Student: What is the target, and what are we starting from?

Tutor: The target is cilia- and flagella-associated protein 141 from placental mammals, possibly just one domain of it.

Target sequence: MSAEKMTKLEENLQRAVALKKTVDRWRNFHIHCMWQTTLDQRRNLFAALRMKDTKEQELALSNKQLLVVRQAALHELFEKEYQQYQQELNQMGKAFYEERL

Tutor: The binder is an 85-residue miniprotein built mainly from two helices.

Starting binder sequence: SRIARLFRELLRRLSEFDSARAELADVIAEVARNRARADGDDDRRQRRRDERDGRRAMRKLDRASDDVIRAEDRLDDAIDAVIAQ

This is the structural model for those sequences.
């Protein structure tokens, strides 16, 4: 195998390993943030369904405000990571695409 | 390429999850408004409708989450195949 072929193989492997690390980071983000979002939404749905009096309304409103803050923070974090993830994946995917061409 | 296609699929599923999240948030807001105005027999019937709407929207969110996980798994498998070469 020529030195040029060995260099190309090493470059492809490094790109694949970097892509794997990026995907693993996204999976960790997904597990943490999306799971927490789902749990918070479930809690708020059950709280809304059980709301019956002023004290329950005040607790539901407080939970709703906390959810709004969490959703805004999660959305901002999700948007930031999504854009970065998309950029990294596009660069790495473009490299694979251009190699094929 | 296969990896590029799987990237696009993952981005689609992430968008669908965000849409399902927003839809459930709307349902929760409607349920809260309905509970604030509830009285008598209308409350019981409206509570049943609210419970059905909530369960439906929650199932949609759960499915969207599963779809993202599956898309990530497919992409991960494709990357592992490249590494194994």
């Amino acid at each position: 195998m020529s030195a040029e072929k060995m260099t190309k193989l090493e470059e492809n492997l490094q790109r694949a390993v970097a892509l794997k690390k990026t995907v693993d980071r996204w999976r960790n983000f997904h597990i943490h943030c999306m799971w927490q979002t789902t749990l918070d939404q479930r809690r708020n749905l059950f709280a809304a369904l059980r709301m019956k009096d002023t004290k329950e309304q005040e607790l539901a409103l407080s939970n709703k405000q906390l959810l709004v803050v969490r959703q805004a923070a999660l959305h901002e974090l999700f948007e930031k990571e999504y854009q970065q993830y998309q950029q990294e994946l596009n660069q790495m995917g473009k490299a694979f695409y251009e190699e094929r061409l | 390429s296969r990896i590029a296609r799987l990237f696009r699929e993952l981005l689609r599923r992430l968008s669908e999850f965000d849409s399902a999240r927003a839809e459930l948030a709307d349902v929760i807001a409607e349920v809260a408004r309905n509970r604030a105005r509830a009285d008598g027999d209308d409350d019981r019937r409206q509570r049943r409708r609210d419970e059905r709407d909530g369960r439906r929207a929650m199932r949609k969110l759960d499915r969207a989450s599963d779809d993202v996980i599956r898309a990530e798994d497919r992409l991960d498998d494709a990357i592992d195949a490249v590494i194994a070469q």

Tutor: Every structure and every verdict we discuss is computed; none was measured at the bench.

Student: What does the site look like?

Tutor: It is mostly helical. Greasy target residues such as L19, W26, M34 and L49 alternate with charged ones such as K20, D24, R27 and R42, and a loop follows at M51 and K52. The starting binder also reaches a second target stretch, including F78, Y82 and L89. Its helix 1 supplies mostly greasy side chains, while helix 2 adds acids that pair with the target's basic residues.

Student: The first trial combines F7→L and F17→Y in helix 1 with E72→D in helix 2. What happens?

Tutor: Computed binding is essentially unchanged, so the starting design stays the baseline. L7 keeps the target's L89 but loses L19. Y17 still packs on M34 and adds hydrogen bonds to T38 and the backbone of M34. At 72, the glutamate packs on R27 and H30 and hydrogen-bonds to H30; the shorter aspartate gives up H30 for a salt bridge with R27. Gains and losses may roughly cancel.

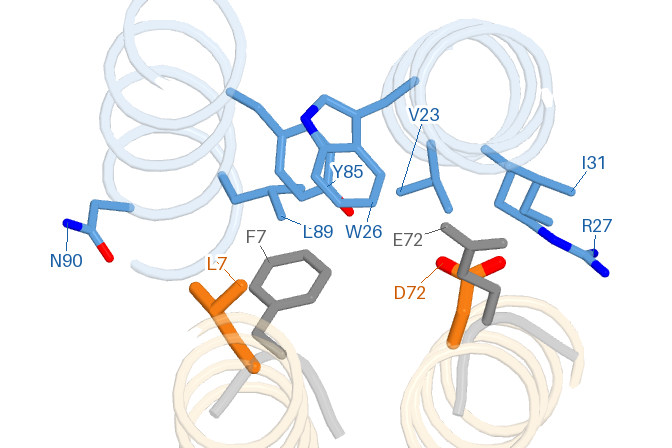
Binder replacements F7→L and E72→D near target residues W26, R27 and L89, with the old side chains gray, the new ones orange and the target's residues blue. These views use one predicted model apiece and draw its polar contacts as dashes; the text counts only contacts that most of the models share.

Student: Next come L14→I and V31→I in helix 1, with E72→F in helix 2. Does a greasy ring belong at 72?

Tutor: This trial outperforms the baseline in silico by a large margin and becomes the new baseline. F72 packs on the target's W26, R27 and H30, where E72 touched only R27 and H30. I14 keeps W26, trades F78 and Y82 for H30, and I31 still covers A48 and L49. A plausible reason is that an aromatic side chain suits the surface around W26 better than an acid does, but the three replacements arrive together, so none earns sole credit.

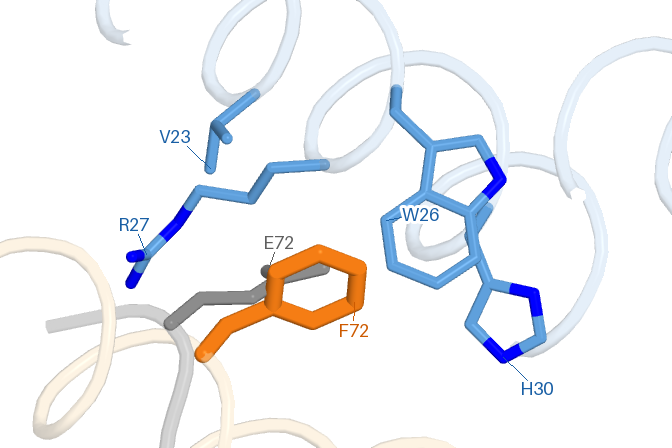
Binder replacement E72→F beside target residues W26, R27 and H30.

Student: On that baseline, L10→M and I14→Q change helix 1, and E51→W changes helix 2. How does the trio do?

Tutor: It is predicted to bind far more weakly, and the baseline stays. I14 had packed on the target's W26 and H30; Q14 instead hydrogen-bonds to Y82 and Y85. M10 moves from W26 to L89, while W51 keeps L49 and adds F46. The whole modelled binder shifts. Polar Q14 probably gives up greasy burial that its new hydrogen bonds don't repay, though the trial can't isolate it.

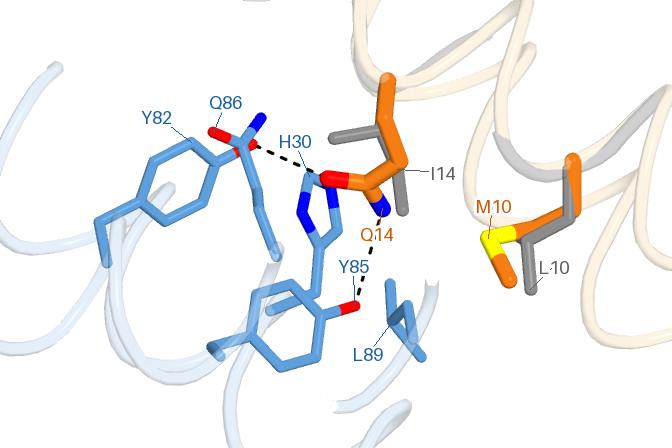
Binder replacements L10→M and I14→Q near target residues H30, Y82, Y85 and L89.

Student: Now L11→V and R35→I in helix 1, plus I69→E in helix 2. Could E69 find a partner?

Tutor: It does, in the target's R27, yet computed binding goes down sharply and the baseline stays. I69 had packed on I31, and that contact disappears. V11 loses Y82 and only grazes L89, whereas I35 sits more firmly on A48 and M51 than R35 did. My inference is that a charge replaces useful greasy packing at 69, but the shorter V11 could contribute too.

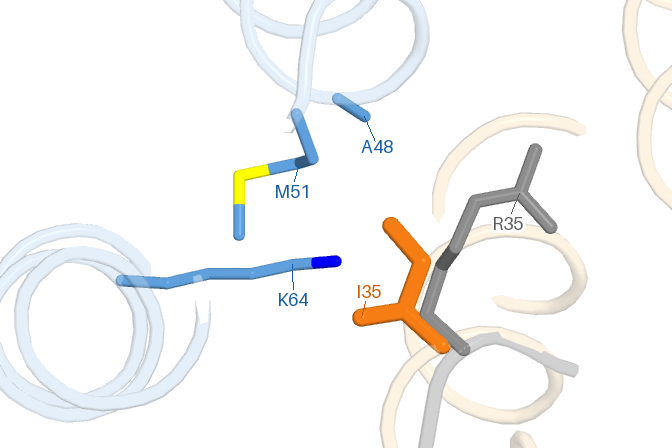
Binder replacement R35→I near target residues A48 and M51.

Student: The next set is L24→P and A36→I in helix 1, with D50→E in helix 2. Isn't proline risky there?

Tutor: Generally yes, since proline tends to disrupt helices, yet this trial is predicted to bind about as well as the baseline, which remains in place. P24 still packs on the target's Q41, as L24 did. I36 only brushes Q57 and E50 only brushes L49, just like the residues they replace. The near-identical contacts fit the tie.

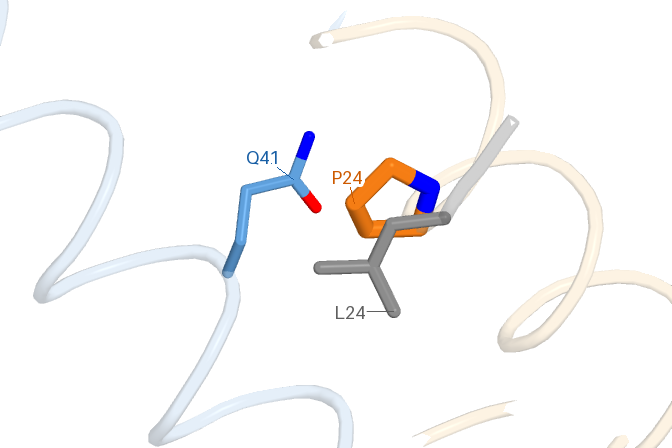
Binder replacement L24→P beside target residue Q41.

Student: Then F17→Y, A32→E and A36→V, all in helix 1?

Tutor: The trial underperforms the baseline in silico, so the baseline holds. Y17 keeps the target's M34 but loses T37. E32 gains packing on A48 and M51 and a salt bridge with K64, where A32 merely grazed M51. V36 makes only slight contact with M51 and Q57. On paper the contacts grow, so they don't explain the drop.

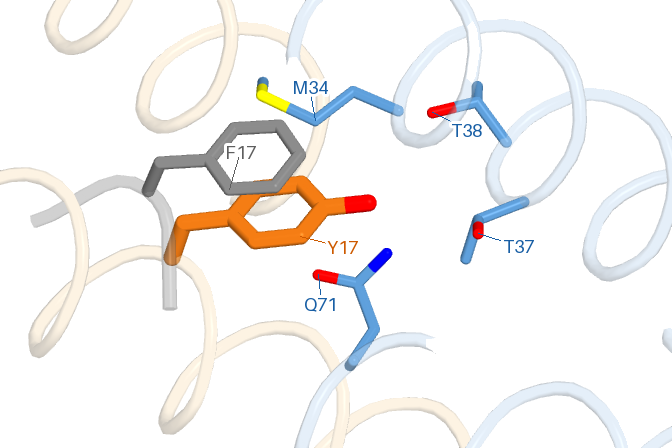
Binder replacement F17→Y near target residues M34, T37 and T38.

Student: What about A25→G and A32→G in helix 1, with I79→L in helix 2?

Tutor: Together they are predicted to weaken binding, and the baseline stays. L79 packs on the same target residues as I79: L19, K20 and V23. G25 still brushes Q41 but loses K64, and G32 loses its light touch on M51. Since glycine makes helices more flexible, the two glycines may loosen helix 1, though L79 isn't cleared.

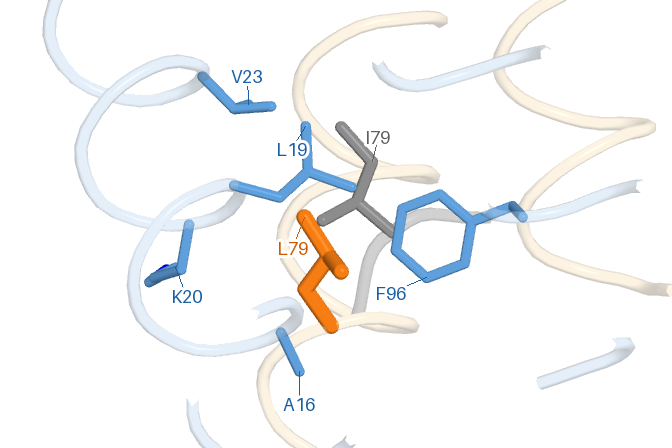
Binder replacement I79→L beside target residues L19, K20 and V23.

Student: Next, I14→N and R35→V in helix 1, and D73→W in helix 2?

Tutor: This is a large predicted loss, and the baseline stays. N14 leaves the target's W26 and H30, hydrogen-bonding to Y82 and Q86 and packing on L89. W73 finds no steady contact, so D73's salt bridge with R27 is gone. V35 does pack on M51 and K52, which R35 barely managed with M51. Losing the acid opposite R27 is one likely cost, but the binder also shifts, and the causes can't be separated.

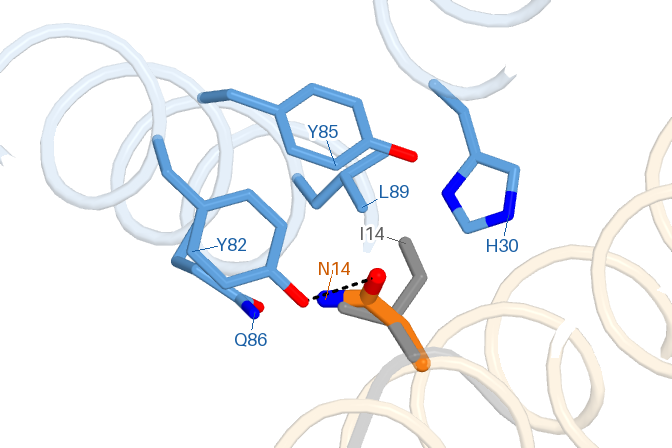
Binder replacement I14→N near target residues H30, Y82, Q86 and L89.

Student: Now A25→S in helix 1, D39→N in the loop and D76→Q in helix 2. Doesn't D76 already have good partners?

Tutor: It has salt bridges with the target's K20 and R27, but it also sits near the like-charged D24. Even so, the trial is predicted to bind more tightly, a clear gain, and becomes the new baseline. Q76 hydrogen-bonds to both D24 and R27 and packs on V23. S25 gains a hydrogen bond to Q41, and N39 just grazes D53. Neutral Q76 plausibly removes the repulsion with D24, though S25 may share the credit.

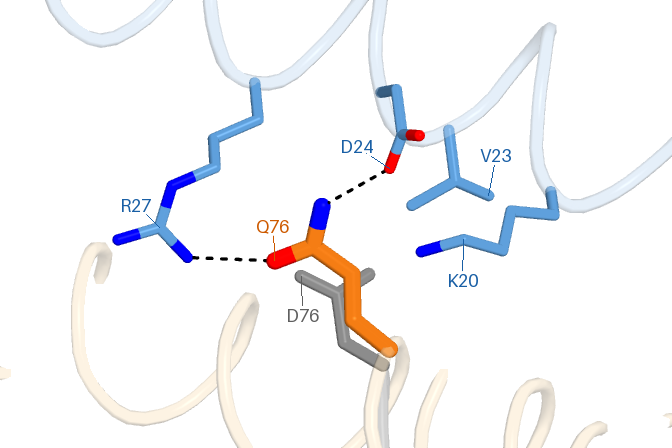
Binder replacement D76→Q among target residues K20, V23, D24 and R27.

Student: On this new baseline, R21→N goes into helix 1, with D42→G and S65→N in helix 2. Does R21 matter?

Tutor: Computed binding holds level, and the baseline stays. R21 packs on the target's T37, and its backbone hydrogen-bonds to Q41. N21 keeps that backbone bond and adds another hydrogen bond to Q41, but drops T37. N65 now packs on M34, which S65 only grazed; position 42 touches nothing before or after. The exchange looks roughly even.

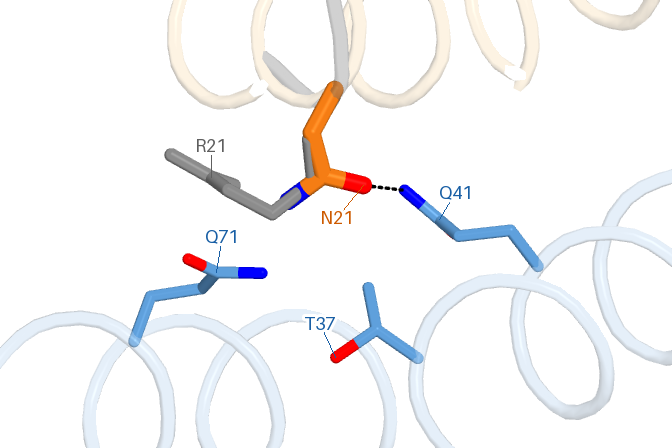
Binder replacement R21→N near target residues T37 and Q41.

Student: Then F7→M and S19→A in helix 1, with F72→D in helix 2?

Tutor: The trial is predicted to destabilize the complex severely, and the baseline stays. F72 had packed on the target's V23, W26, R27 and H30; D72 keeps only R27, now with a salt bridge. M7 gains L89 and G93, where F7 had no steady contact, and position 19 touches nothing either way. The likeliest reason is that one salt bridge doesn't replace the broad greasy contact of F72.

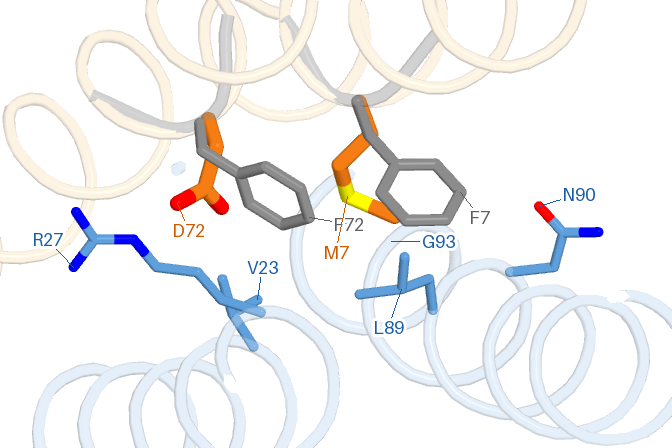
Binder replacements F7→M and F72→D near target residues V23, R27, L89 and G93.

Student: Next are F17→M and I31→Y in helix 1, plus D73→K in helix 2. Is that a charge reversal facing R27?

Tutor: It is, and computed binding falls a long way; the baseline stays. D73's salt bridge with the target's R27 vanishes, and K73 makes no steady contact. M17 keeps M34 and gains H30 but loses T37, while Y31 still packs on A48 and L49. Putting a positive charge near R27 is a probable cause, though the other two replacements can't be ruled out.

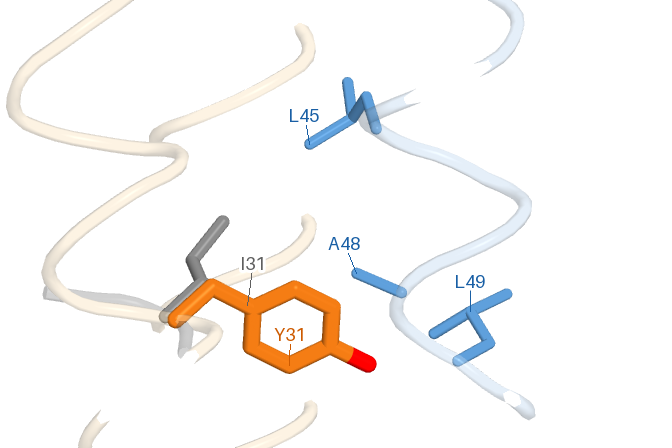
Binder replacement I31→Y beside target residues L45, A48 and L49.

Student: What do F17→H and R35→H in helix 1 do, alongside G54→N in helix 2?

Tutor: They leave the design far behind the baseline in silico, so the baseline stays. H17 holds the target's M34 but loses T37. H35 keeps M51 and adds L49, and N54 merely grazes L45, as G54 did. Elsewhere, R21's backbone loses its hydrogen bond to Q41 and I31 loses A48. Histidine is more polar than phenylalanine, which may suit it less to M34, but that is only one candidate.

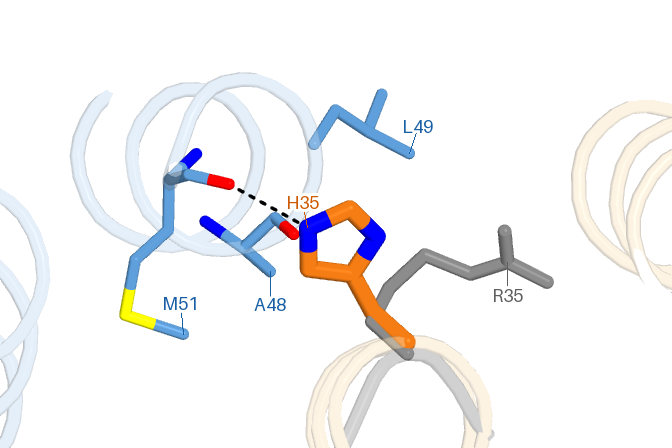
Binder replacement R35→H near target residues L49 and M51.

Student: Now R21→Q and I28→V in helix 1, with L75→I in helix 2?

Tutor: There is no meaningful change in predicted binding, and the baseline stays. Q21 keeps the target's T37 and adds L67, though its backbone bond to Q41 goes. V28 still packs on N44 and L45, and I75 still packs on V23. Two of the three swaps exchange one greasy side chain for a similar one, which probably explains the tolerance.

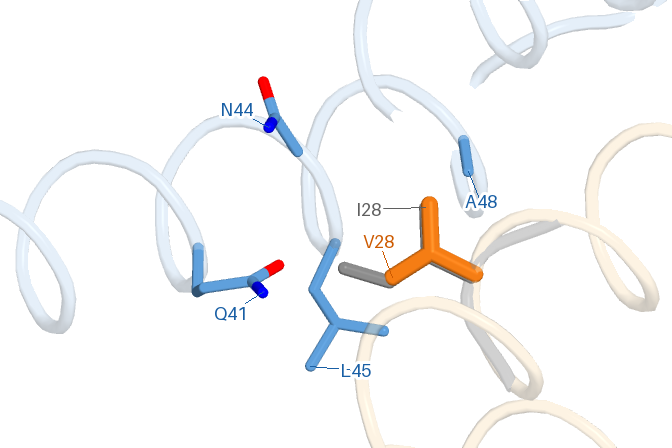
Binder replacement I28→V beside target residues N44 and L45.

Student: Then A38→Y in the loop, with Q76→H and I79→D in helix 2?

Tutor: Predicted binding weakens greatly, and the baseline stays. I79 had packed on the target's L19, K20 and V23. D79 keeps L19 and K20, gains A16 and hydrogen-bonds to the backbone of K20, but loses V23. H76 swaps its contacts with V23, D24 and R27 for a hydrogen bond to K20, and Y38 finds no steady contact. A charged D79 beside greasy residues is a likely problem, with H76 also under suspicion.

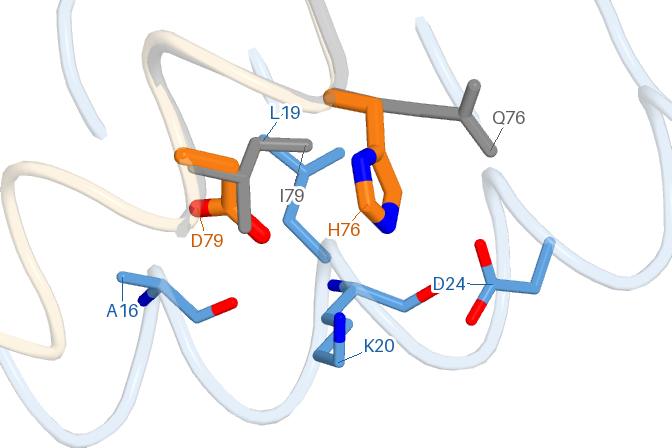
Binder replacements Q76→H and I79→D near target residues L19, K20 and D24.

Student: Next, I14→H and L24→Q in helix 1, and Q76→R in helix 2?

Tutor: The trial underperforms by a wide margin in silico, and the baseline stays. H14 leaves the target's H30 for Y82, Y85 and L89, hydrogen-bonding to both tyrosines. Q24 still packs on Q41. R76 loses V23 and the hydrogen bonds to D24 and R27, and now sits close to R27 with the same charge. That repulsion probably hurts, but H14 changes at the same time.

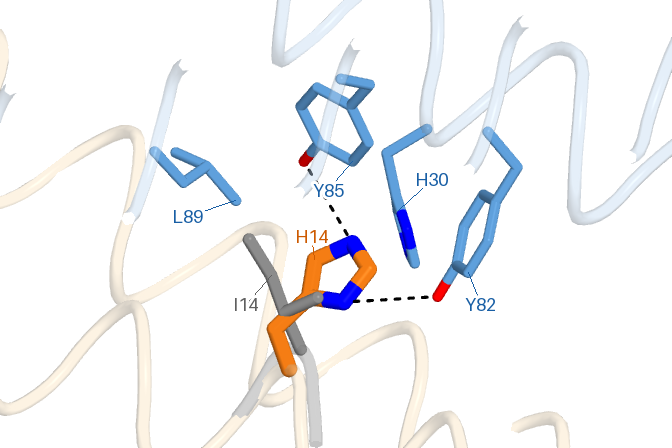
Binder replacement I14→H near target residues H30, Y82, Y85 and L89.

Student: How about N39→E in the loop, with V68→A and F72→L in helix 2? Leucine is still greasy.

Tutor: It is, but this combination is predicted to bind more weakly, and the baseline stays. L72 packs only on the target's R27, losing V23, W26 and H30. A68 still reaches M34, and E39 loses N39's slight touch on D53. The smaller, non-aromatic L72 probably covers less of the surface, although V68→A also removes bulk.

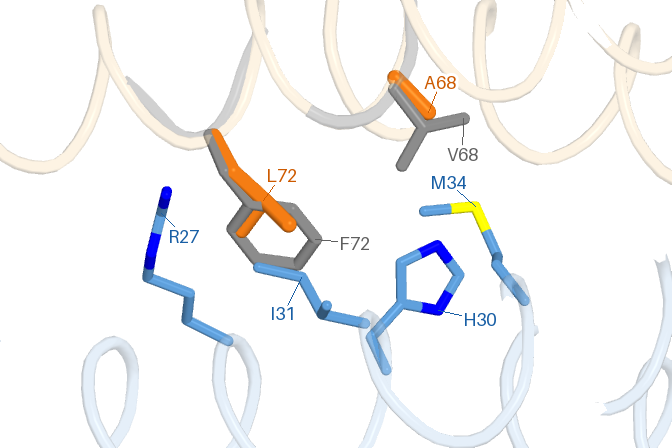
Binder replacements V68→A and F72→L near target residues R27, H30 and M34.

Student: And R47→E, F72→L and Q76→R, all in helix 2?

Tutor: Computed binding drops steeply, and the baseline stays. This time L72 keeps the target's W26, R27 and H30, losing only V23. R76 again gives up V23 and its hydrogen bonds to D24 and R27, ending near R27 with like charge. E47 loses the faint contact R47 had with L49 and M51. The clash of charges at R76 is the simplest explanation, not a proven one.

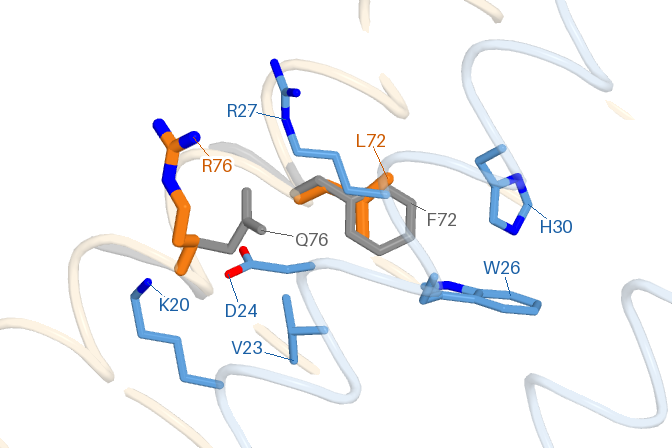
Binder replacements F72→L and Q76→R among target residues V23, D24, W26, R27 and H30.

Student: So which design comes out on top?

Tutor: The one carrying L14→I, V31→I and E72→F, then A25→S, D39→N and D76→Q. It is predicted to bind far more tightly than the starting design.

Final binder sequence: SRIARLFRELLRRISEFDSARAELSDVIAEIARNRARANGDDDRRQRRRDERDGRRAMRKLDRASDDVIRAFDRLQDAIDAVIAQ

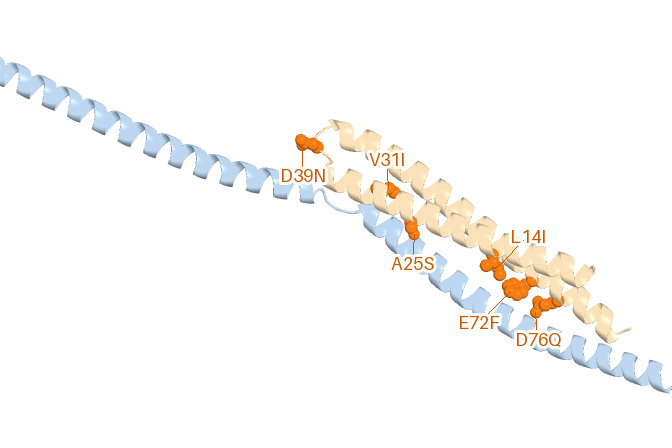
The whole final complex, with the target pale blue, the binder pale orange and the side chains that differ from the start shown as orange spheres.

Student: What does this target want from a binder?

Tutor: The predictions favor a greasy core with well-placed polar partners around it. Position 72 favors phenylalanine, set against the target's V23, W26, R27 and H30; every trial replacing F72 with aspartate or leucine loses ground. Position 14 favors isoleucine near H30, since asparagine, glutamine and histidine all appear in large losses. Isoleucine also looks right at 69, against I31, and at 79, against L19, K20 and V23; an acid at either spot accompanies a steep drop. At 17, phenylalanine on M34 and T37 is the safest choice: tyrosine ties once and loses once, while methionine and histidine come with large losses.

Student: And the charged spots?

Tutor: Keep an acid at 73 for the target's R27. At 76, favor neutral glutamine, which can satisfy both D24 and R27; arginine and histidine there coincide with large losses. D62 with R42 and D80 with K20 look like sensible salt bridges, but no trial tests them. Positions 21, 28 and 75 tolerate the modest changes tried. Avoid polar side chains in the greasy core, positive charge facing R27 and, more tentatively, glycines in helix 1. Because replacements always came in threes, treat each of these as a strong hint rather than an isolated effect.